User: My target is a chorismate mutase from Alphaproteobacteria: MVVKCLNLGEVRDNIDRLDRQIVPLLAERAGYVRQAAGFKQTKAAVVDQARIEAIVLKVRHMAMEESCDPDVIERIYRSMIDAFIIFESKEWMHIHDAKE

My starting design is a nanobody: QVQLVESGGGLVQPGGSLRLSCAASGFDFEKDIMNWVRQPPGKGLEWVSDIFPYSGITTYADSVEGRFTIIRDNDKKMVYLQMTSLKTEDTAVYYCARGGVGIAGPDFLEDLDYEGQGTQVTVSS

In silico complex, binder last:
């Protein structure tokens, strides 16, 4: 629920409140991304383009249901996925280098 | 059809600089991870660097970190490799490639799309 703010300070306070919710969710997401690395048998599987496109389609649909610009949400998610691919790649190498 | 055309190689003395270019066409360049990969004389392929499409995050092999910079220009569909402080061990044919994540190790290199002839870089006194 977006409340009408009286000034920029109130806007920033509400954004800070939302960031305190978003960061824990991203941390939880990272935990599952770490687990995904353990289930992937090859280095190439870390970049799963079919899954990436499925995620983007879902979040664009969710954005439309929330009356939010789906192009904005897609741009955020694709950048986030770039970062998680790097994170997952490092986790994958750790798991498989330790076994070899 | 996917095309990747490398250029900008040449002969340079140790400590010198070069900038390699890669012109891309035939695919959604702005959606792909782009890579530089090199093949030293008598050796297999060695991953050099990648750059991610949305975040702009770059990663580098340990051997080149701090000396090489990968750059992309989505409007021109170009990838560059700015090389400085060149060493004789940097002598190789340099290729640009699309796909994957280079930091995943050597087996990843088989899954990259290589379409160009490469560009020769020779570092010699």
């Amino acid at each position: 629920m977006v409340v009408k703010c009286l000034n920029l300070g109130e806007v920033r306070d509400n954004i800070d409140r939302l960031d305190r919710q978003i960061v824990p969710l991203l941390a939880e997401r990272a935990g599952y991304v770490r687990q995904a690395a353990g289930f992937k048998q090859t280095k190439a599987a870390v970049v799963d383009q079919a899954r990436i496109e499925a995620i983007v389609l879902k979040v664009r649909h969710m954005a439309m249901e929330e009356s939010c610009d789906p192009d904005v949400i897609e741009r955020i998610y694709r950048s986030m996925i770039d970062a998680f691919i790097i994170f997952e790649s490092k986790e994958w190498m750790h798991i498989h280098d330790a076994k070899e | 059809q996917v095309q990747l055309v490398e250029s900008g190689g040449g002969l340079v003395q140790p400590g010198g600089s070069l900038r390699l270019s890669c012109a891309a066409s035939g695919f959604d360049f702005e959606k792909d991870i782009m890579n530089w990969v090199r093949q030293p004389p008598g050796k297999g392929l060695e991953w050099v660097s990648d750059i991610f499409p949305y975040s702009g995050i770059t990663t580098y092999a340990d051997s080149v970190e701090g000396r090489f910079t990968i750059i992309r220009d989505n409007d021109k569909k170009m990838v560059y490799l700015q090389m400085t402080s060149l060493k004789t061990e940097d002598t190789a044919v340099y290729y640009c490639a699309r796909g994957g994540v280079g930091i995943a190790g050597p087996d990843f290199l088989e899954d990259l799309d290589y379409e160009g002839q490469g560009t020769q870089v020779t570092v010699s006194s």

How does it sit?

Reply: Numbering sequentially along each chain, binder Phe52, Tyr54, Ser55 and Ile57 cover a helical target patch around Asp82 and Ile86. The binder's long third loop reaches target Lys43, Ala44 and Lys90. All structures and binding outcomes here are computed, not measured. Each candidate is compared with the template, the best design so far.

User: Binder Tyr54 rests on target Arg78 and Asp82, while Gly105 grazes Lys43 and Met93. Is p.Tyr54Trp/p.Gly105Arg a help, a hindrance, or neither?

Reply: Neither, really, by prediction. Trp54 adds target Ser79, and Arg105 meets target Met93 and forms salt bridges with Asp97 and Glu100. Exposed salt bridges often contribute little, which may apply here.

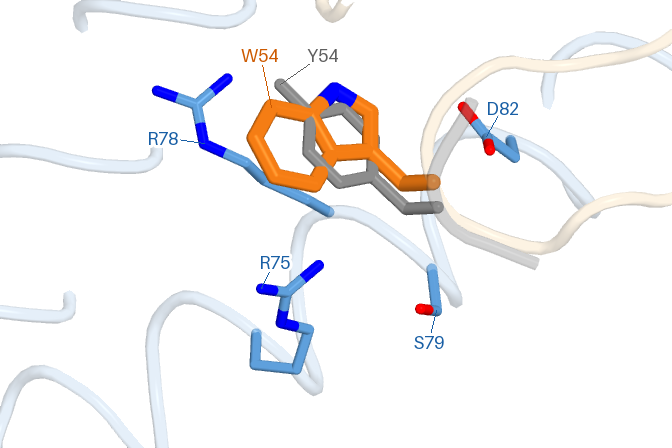
The swap p.Tyr54Trp, old side chain gray and new orange, with target Arg75, Arg78, Ser79 and Asp82 in blue. Throughout, dashed lines are the polar contacts of just the one model drawn; some don't hold up in repeat predictions, and the text doesn't count them.

User: Binder Asp111 touches target Ala44. If I introduce p.Tyr54Trp/p.Asp111Asn, does binding go down?

Reply: No, predicted binding holds steady. Both positions keep their contacts, suggesting that the charge at 111 is dispensable.

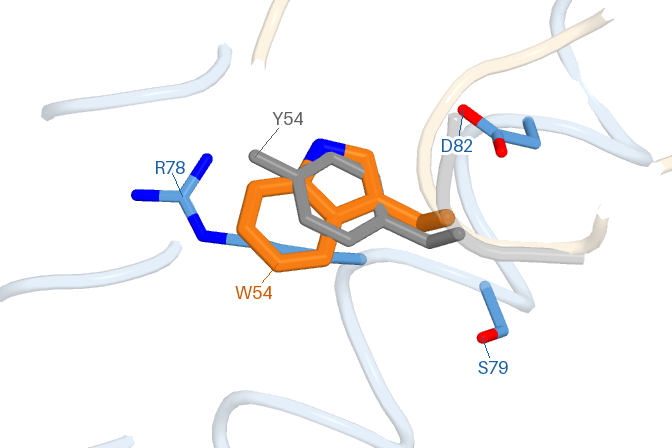
The swap p.Tyr54Trp beside target Arg78, Ser79 and Asp82.

User: Binder Ala104 lies against target Lys43. Could p.Ala104Asp weaken the interaction?

Reply: Yes, it is predicted to weaken it, and no reliable pose emerges. Despite the nearby lysine, this spot may lack room for a carboxylate.

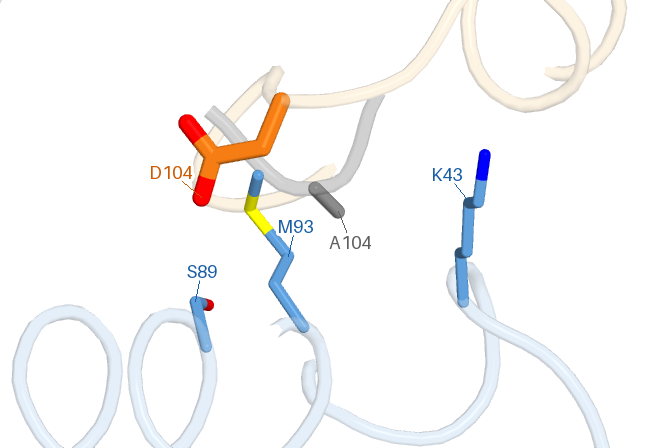
The swap p.Ala104Asp overlaid on the template's pose, near target Lys43, Ser89 and Met93.

User: Binder Phe52 covers target Asp82, Ile85 and Ile86. Should I expect p.Phe52Asn/p.Tyr54Thr/p.Gly105Asp to leave binding intact, or change it?

Reply: Expect a large change for the worse, with no dependable placement. Losing two aromatic rings plausibly strips packing from the helix, though no swap is isolated.

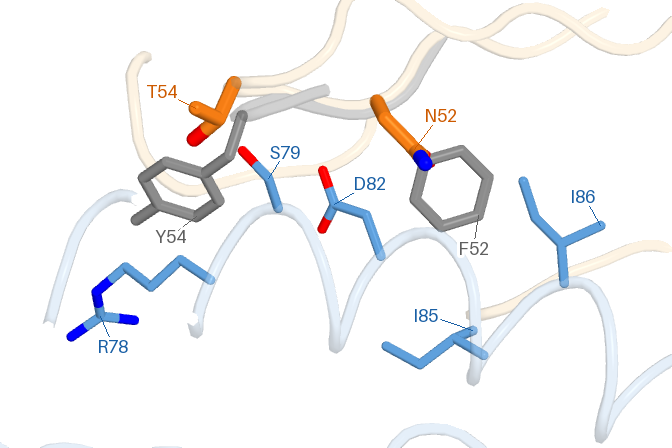
The swaps p.Phe52Asn/p.Tyr54Thr overlaid on the template's pose, near target Arg78, Asp82, Ile85 and Ile86.

User: Returning to the residues against target Ile86 and Lys43, estimate whether p.Phe52Ser/p.Ala104Asp improves, impairs, or maintains binding.

Reply: It likely impairs it severely, and the predicted pose is uncertain. The drop exceeds that with Asp104 alone, suggesting serine cannot replace the ring against the target's isoleucines.

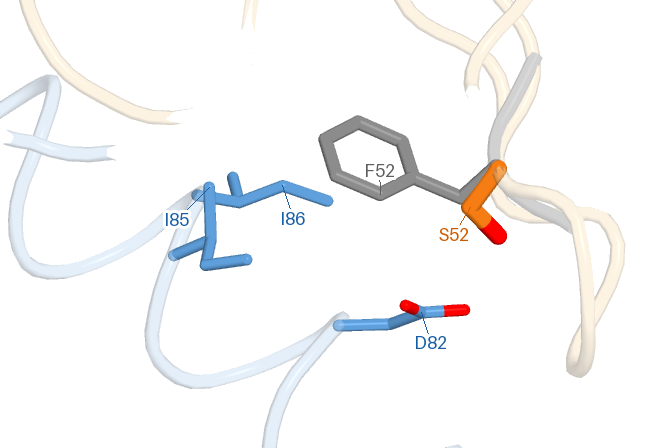
The swap p.Phe52Ser overlaid on the template's pose, near target Asp82, Ile85 and Ile86.

User: Binder Thr59 hardly reaches target Ile86, and Ile103 leans on target Lys90. Up, down, or flat: binding after p.Tyr54Trp/p.Thr59Leu/p.Ile103Phe?

Reply: Up, as modelled, and this becomes the template. Leu59 settles against target Ile86, while Phe103 spans target Ile86, Ser89 and Met93. Trp54 keeps tyrosine's contacts. Broader hydrophobic coverage probably helps, but the three swaps share the credit.

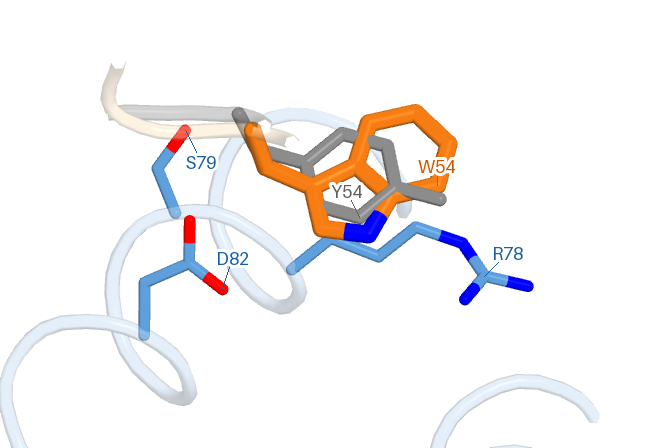
The swap p.Tyr54Trp with target Arg78, Ser79 and Asp82.

User: Binder Val101 now touches target Val46 and Ser89. What is your verdict on p.Val101Phe: help, hindrance, or neither?

Reply: A predicted hindrance. The candidate cannot be placed confidently; perhaps the ring is too bulky for the space valine occupies.

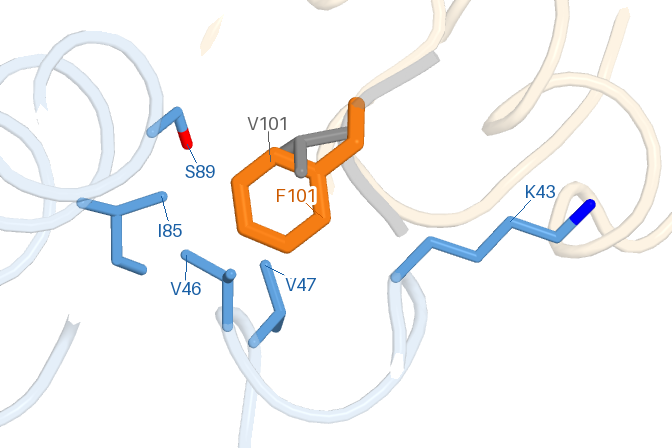
The swap p.Val101Phe among target Lys43, Val46, Val47, Ile85 and Ser89.

User: Binder Ala104 now rests on target Met93. If I introduce p.Ala104Gly, does binding go down?

Reply: No, predicted binding goes up, and Gly104 joins the template. It only brushes target Lys43 and Met93, and binder Val101 loses its packing against Ser89, so contacts don't explain the gain. Glycine may permit a more comfortable loop shape.

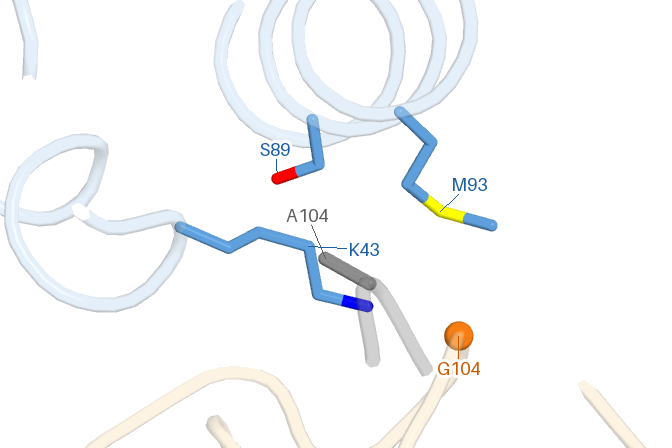
The swap p.Ala104Gly beside target Lys43, Ser89 and Met93.

User: Binder Pro53 just grazes target Asp82. Could p.Pro53Val weaken the interaction?

Reply: Yes, the prediction is much weaker, without a trustworthy pose. Proline restricts the backbone and may hold the neighbouring aromatic residues in position.

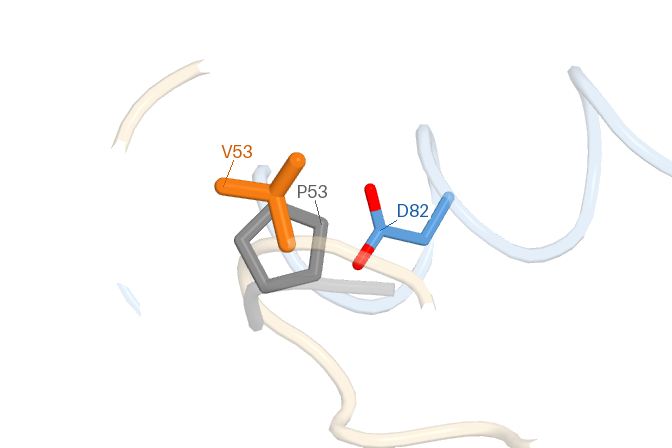
The swap p.Pro53Val beside target Asp82.

User: Binder Lys31 sits near the like-charged target Arg78, Trp54 lies on Arg78 and Asp82, and Gly104 skims Lys43 and Met93. Should p.Lys31Asn/p.Trp54Glu/p.Gly104Trp leave binding intact, or change it?

Reply: Change it, greatly for the worse in the prediction, leaving the pose unresolved. Repulsion between Glu54 and target Asp82 could contribute, as could crowding at 104.

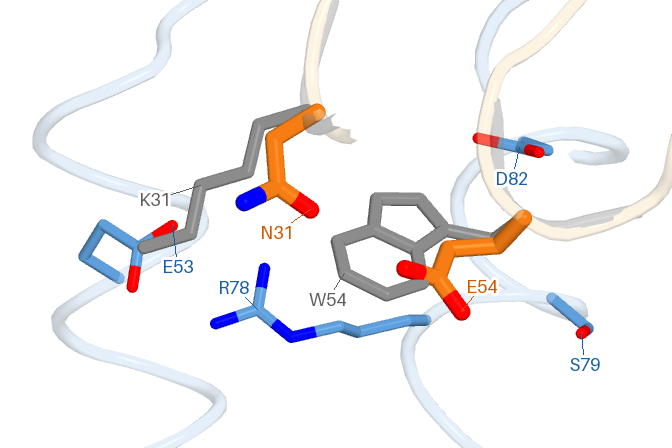
The swaps p.Lys31Asn/p.Trp54Glu overlaid on the template's pose, near target Glu53, Arg78 and Asp82.

User: Binder Phe103 contacts target Ser89, Lys90 and Met93, with a backbone hydrogen bond to Lys43. Estimate whether p.Phe103Asp improves, impairs, or maintains binding.

Reply: It is expected to impair it sharply. Asp103 keeps that bond and adds a salt bridge to Lys43, but the ring's packing disappears, as does binder Ile33's contact with target Val47. The new charge pair apparently cannot repay those losses.

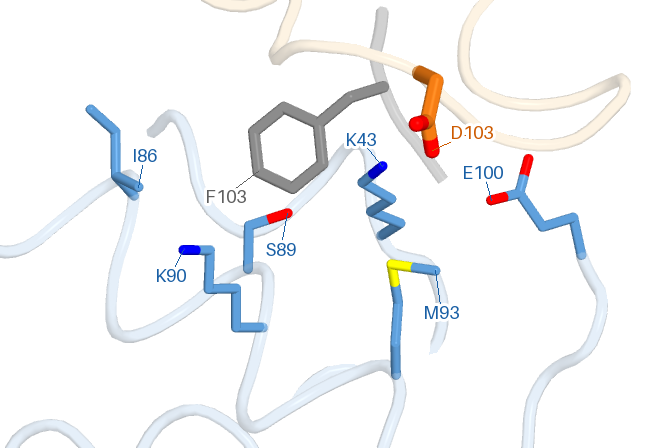
The swap p.Phe103Asp among target Lys43, Ile86, Ser89, Lys90 and Met93.

User: Binder Phe52 still covers target Asp82 and both isoleucines, while Val101 lightly touches Val47, Ile85 and Ser89. Up, down, or flat after p.Phe52Asp/p.Val101Tyr?

Reply: Far down, as computed, with no convincing pose. An acid facing target Asp82 and another ring at 101 are both plausible causes.

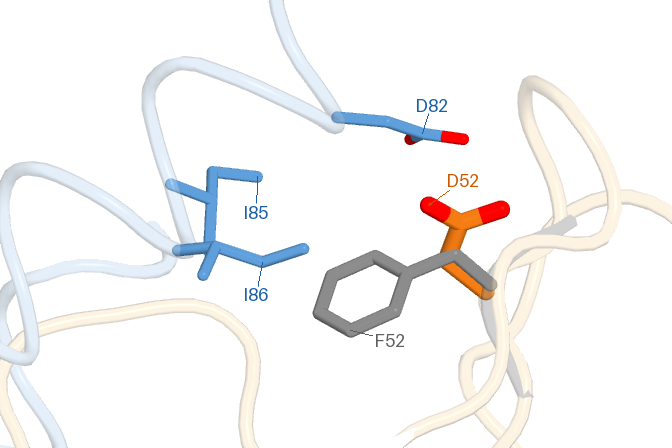
The swap p.Phe52Asp overlaid on the template's pose, near target Asp82, Ile85 and Ile86.

User: Binder Gly104 skims target Lys43 and Met93, Phe108 presses on Lys43, and Asp111 on Ala44. Is p.Gly104Ala/p.Phe108Leu/p.Asp111Phe a help, a hindrance, or neither?

Reply: A hindrance, as modelled. Leu108 and Phe111 keep those partners, and Ala104 gains packing with Met93 and a backbone hydrogen bond to Lys43. However, binder Phe103 loses target Met93, and binder Ile33 loses Val47. Restoring alanine may undo glycine's benefit, though the other swaps could matter.

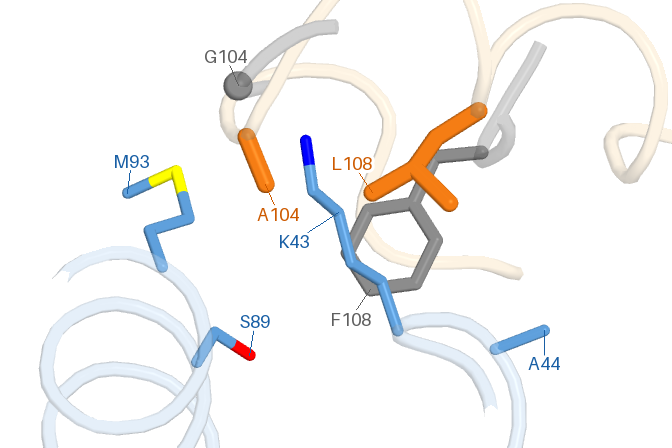
The swaps p.Gly104Ala/p.Phe108Leu near target Lys43, Ala44, Ser89 and Met93.

User: Binder Lys31 and Trp54 both neighbour target Arg78. If I introduce p.Lys31Phe/p.Trp54Phe, does binding go down?

Reply: Yes, predicted binding drops steeply, and the placement is unreliable. Lysine's charge may be useful, or position 54 may prefer a ring bearing a polar group, as in tyrosine and tryptophan.

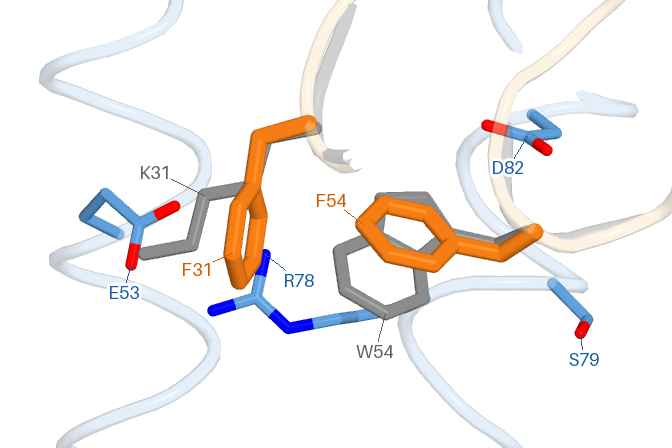
The swaps p.Lys31Phe/p.Trp54Phe overlaid on the template's pose, near target Glu53, Arg78 and Asp82.

User: Could p.Trp54Glu alone, replacing the ring on target Arg78 and Asp82, weaken the interaction?

Reply: Yes, greatly, according to the prediction, which settles on no firm pose. Glutamate might pair with Arg78, but lost packing and repulsion from Asp82 probably dominate.

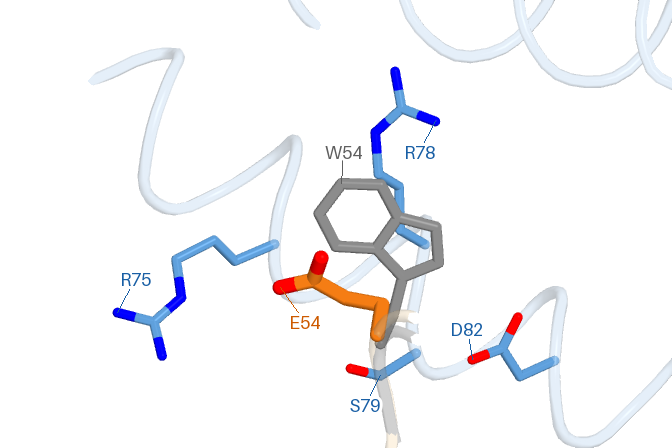
The swap p.Trp54Glu beside target Arg75, Arg78, Ser79 and Asp82.

User: Binder Phe103 spans target Ser89, Lys90 and Met93, and Phe108 meets Lys43. Should I expect p.Phe103Glu/p.Phe108His to leave binding intact, or change it?

Reply: Expect it roughly intact, so the template stays. Glu103 retains only the backbone bond to Lys43, while His108 touches target Lys43 and Trp92 and hydrogen-bonds to Asp97. Those additions may offset the lost ring, or glutamate may fit better than the shorter aspartate.

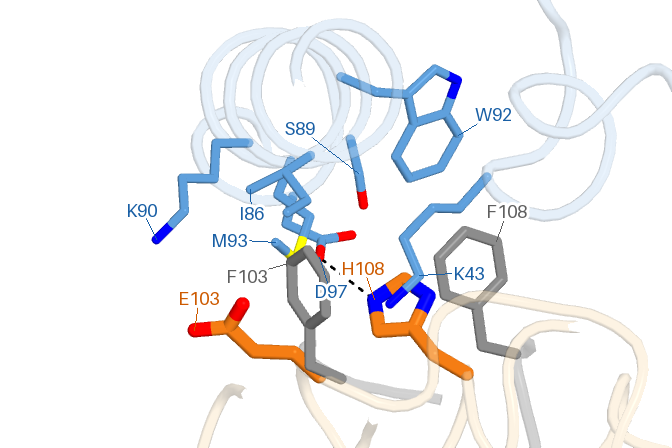
The swaps p.Phe103Glu/p.Phe108His among target Lys43, Ser89, Lys90, Trp92, Met93 and Asp97.

User: Binder Gly105 and Pro106 make no consistent target contact. Up, down, or flat after p.Gly105Arg/p.Pro106Gly?

Reply: Up, by prediction, and both swaps enter the template. Arg105 lies against target Ala98, while Gly106 has no regular partner. The earlier candidate with Arg105 shows no gain, so glycine's flexibility may help position it, although the templates also differ.

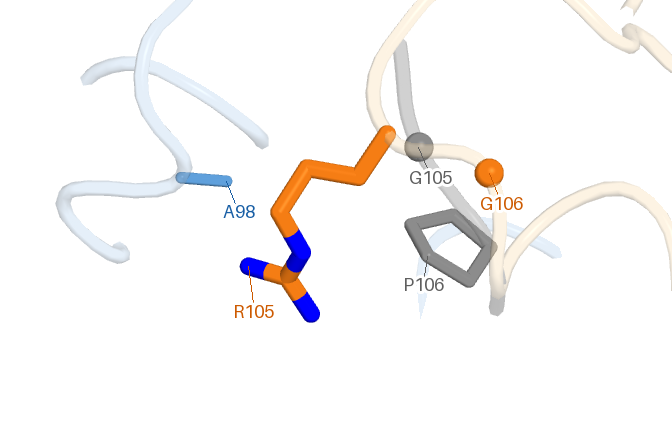
The swaps p.Gly105Arg/p.Pro106Gly near target Ala98.

User: Which design is best overall?

Reply: The one carrying p.Tyr54Trp/p.Thr59Leu/p.Ile103Phe/p.Ala104Gly/p.Gly105Arg/p.Pro106Gly: QVQLVESGGGLVQPGGSLRLSCAASGFDFEKDIMNWVRQPPGKGLEWVSDIFPWSGITLYADSVEGRFTIIRDNDKKMVYLQMTSLKTEDTAVYYCARGGVGFGRGDFLEDLDYEGQGTQVTVSS

It is predicted to bind far better than the start, with moderate confidence in its interface.

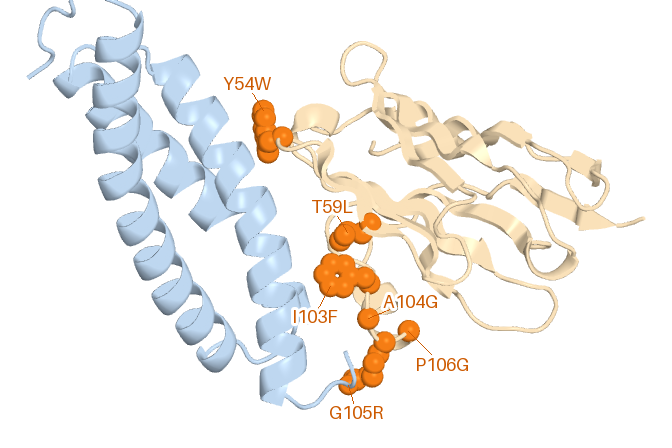
The whole final complex, target pale blue and binder pale orange, with side chains that differ from the start as orange spheres.

User: What does this target want from a binder?

Reply: The predictions favor aromatic and hydrophobic coverage of the target's helical face from Arg78 to Met93. Binder Phe52, Pro53 and tryptophan or tyrosine at 54 surround target Asp82, with Ser55 supplying hydrogen bonds. Binder Ile57 and Leu59 cover target Ile86, and Phe103 extends the packing to Met93.

In the binder's long loop, they favor compact valine at 101, glycine at 104, and Arg105 together with Gly106. Positions 108 and 111 appear more tolerant, at least in some combinations.

They disfavor small polar replacements for the rings at 52 and 54, especially acids facing target Asp82, as well as valine at 53, rings at 101, and aspartate at 103 or 104. An added salt bridge is no assurance of better predicted binding, particularly when it costs packing.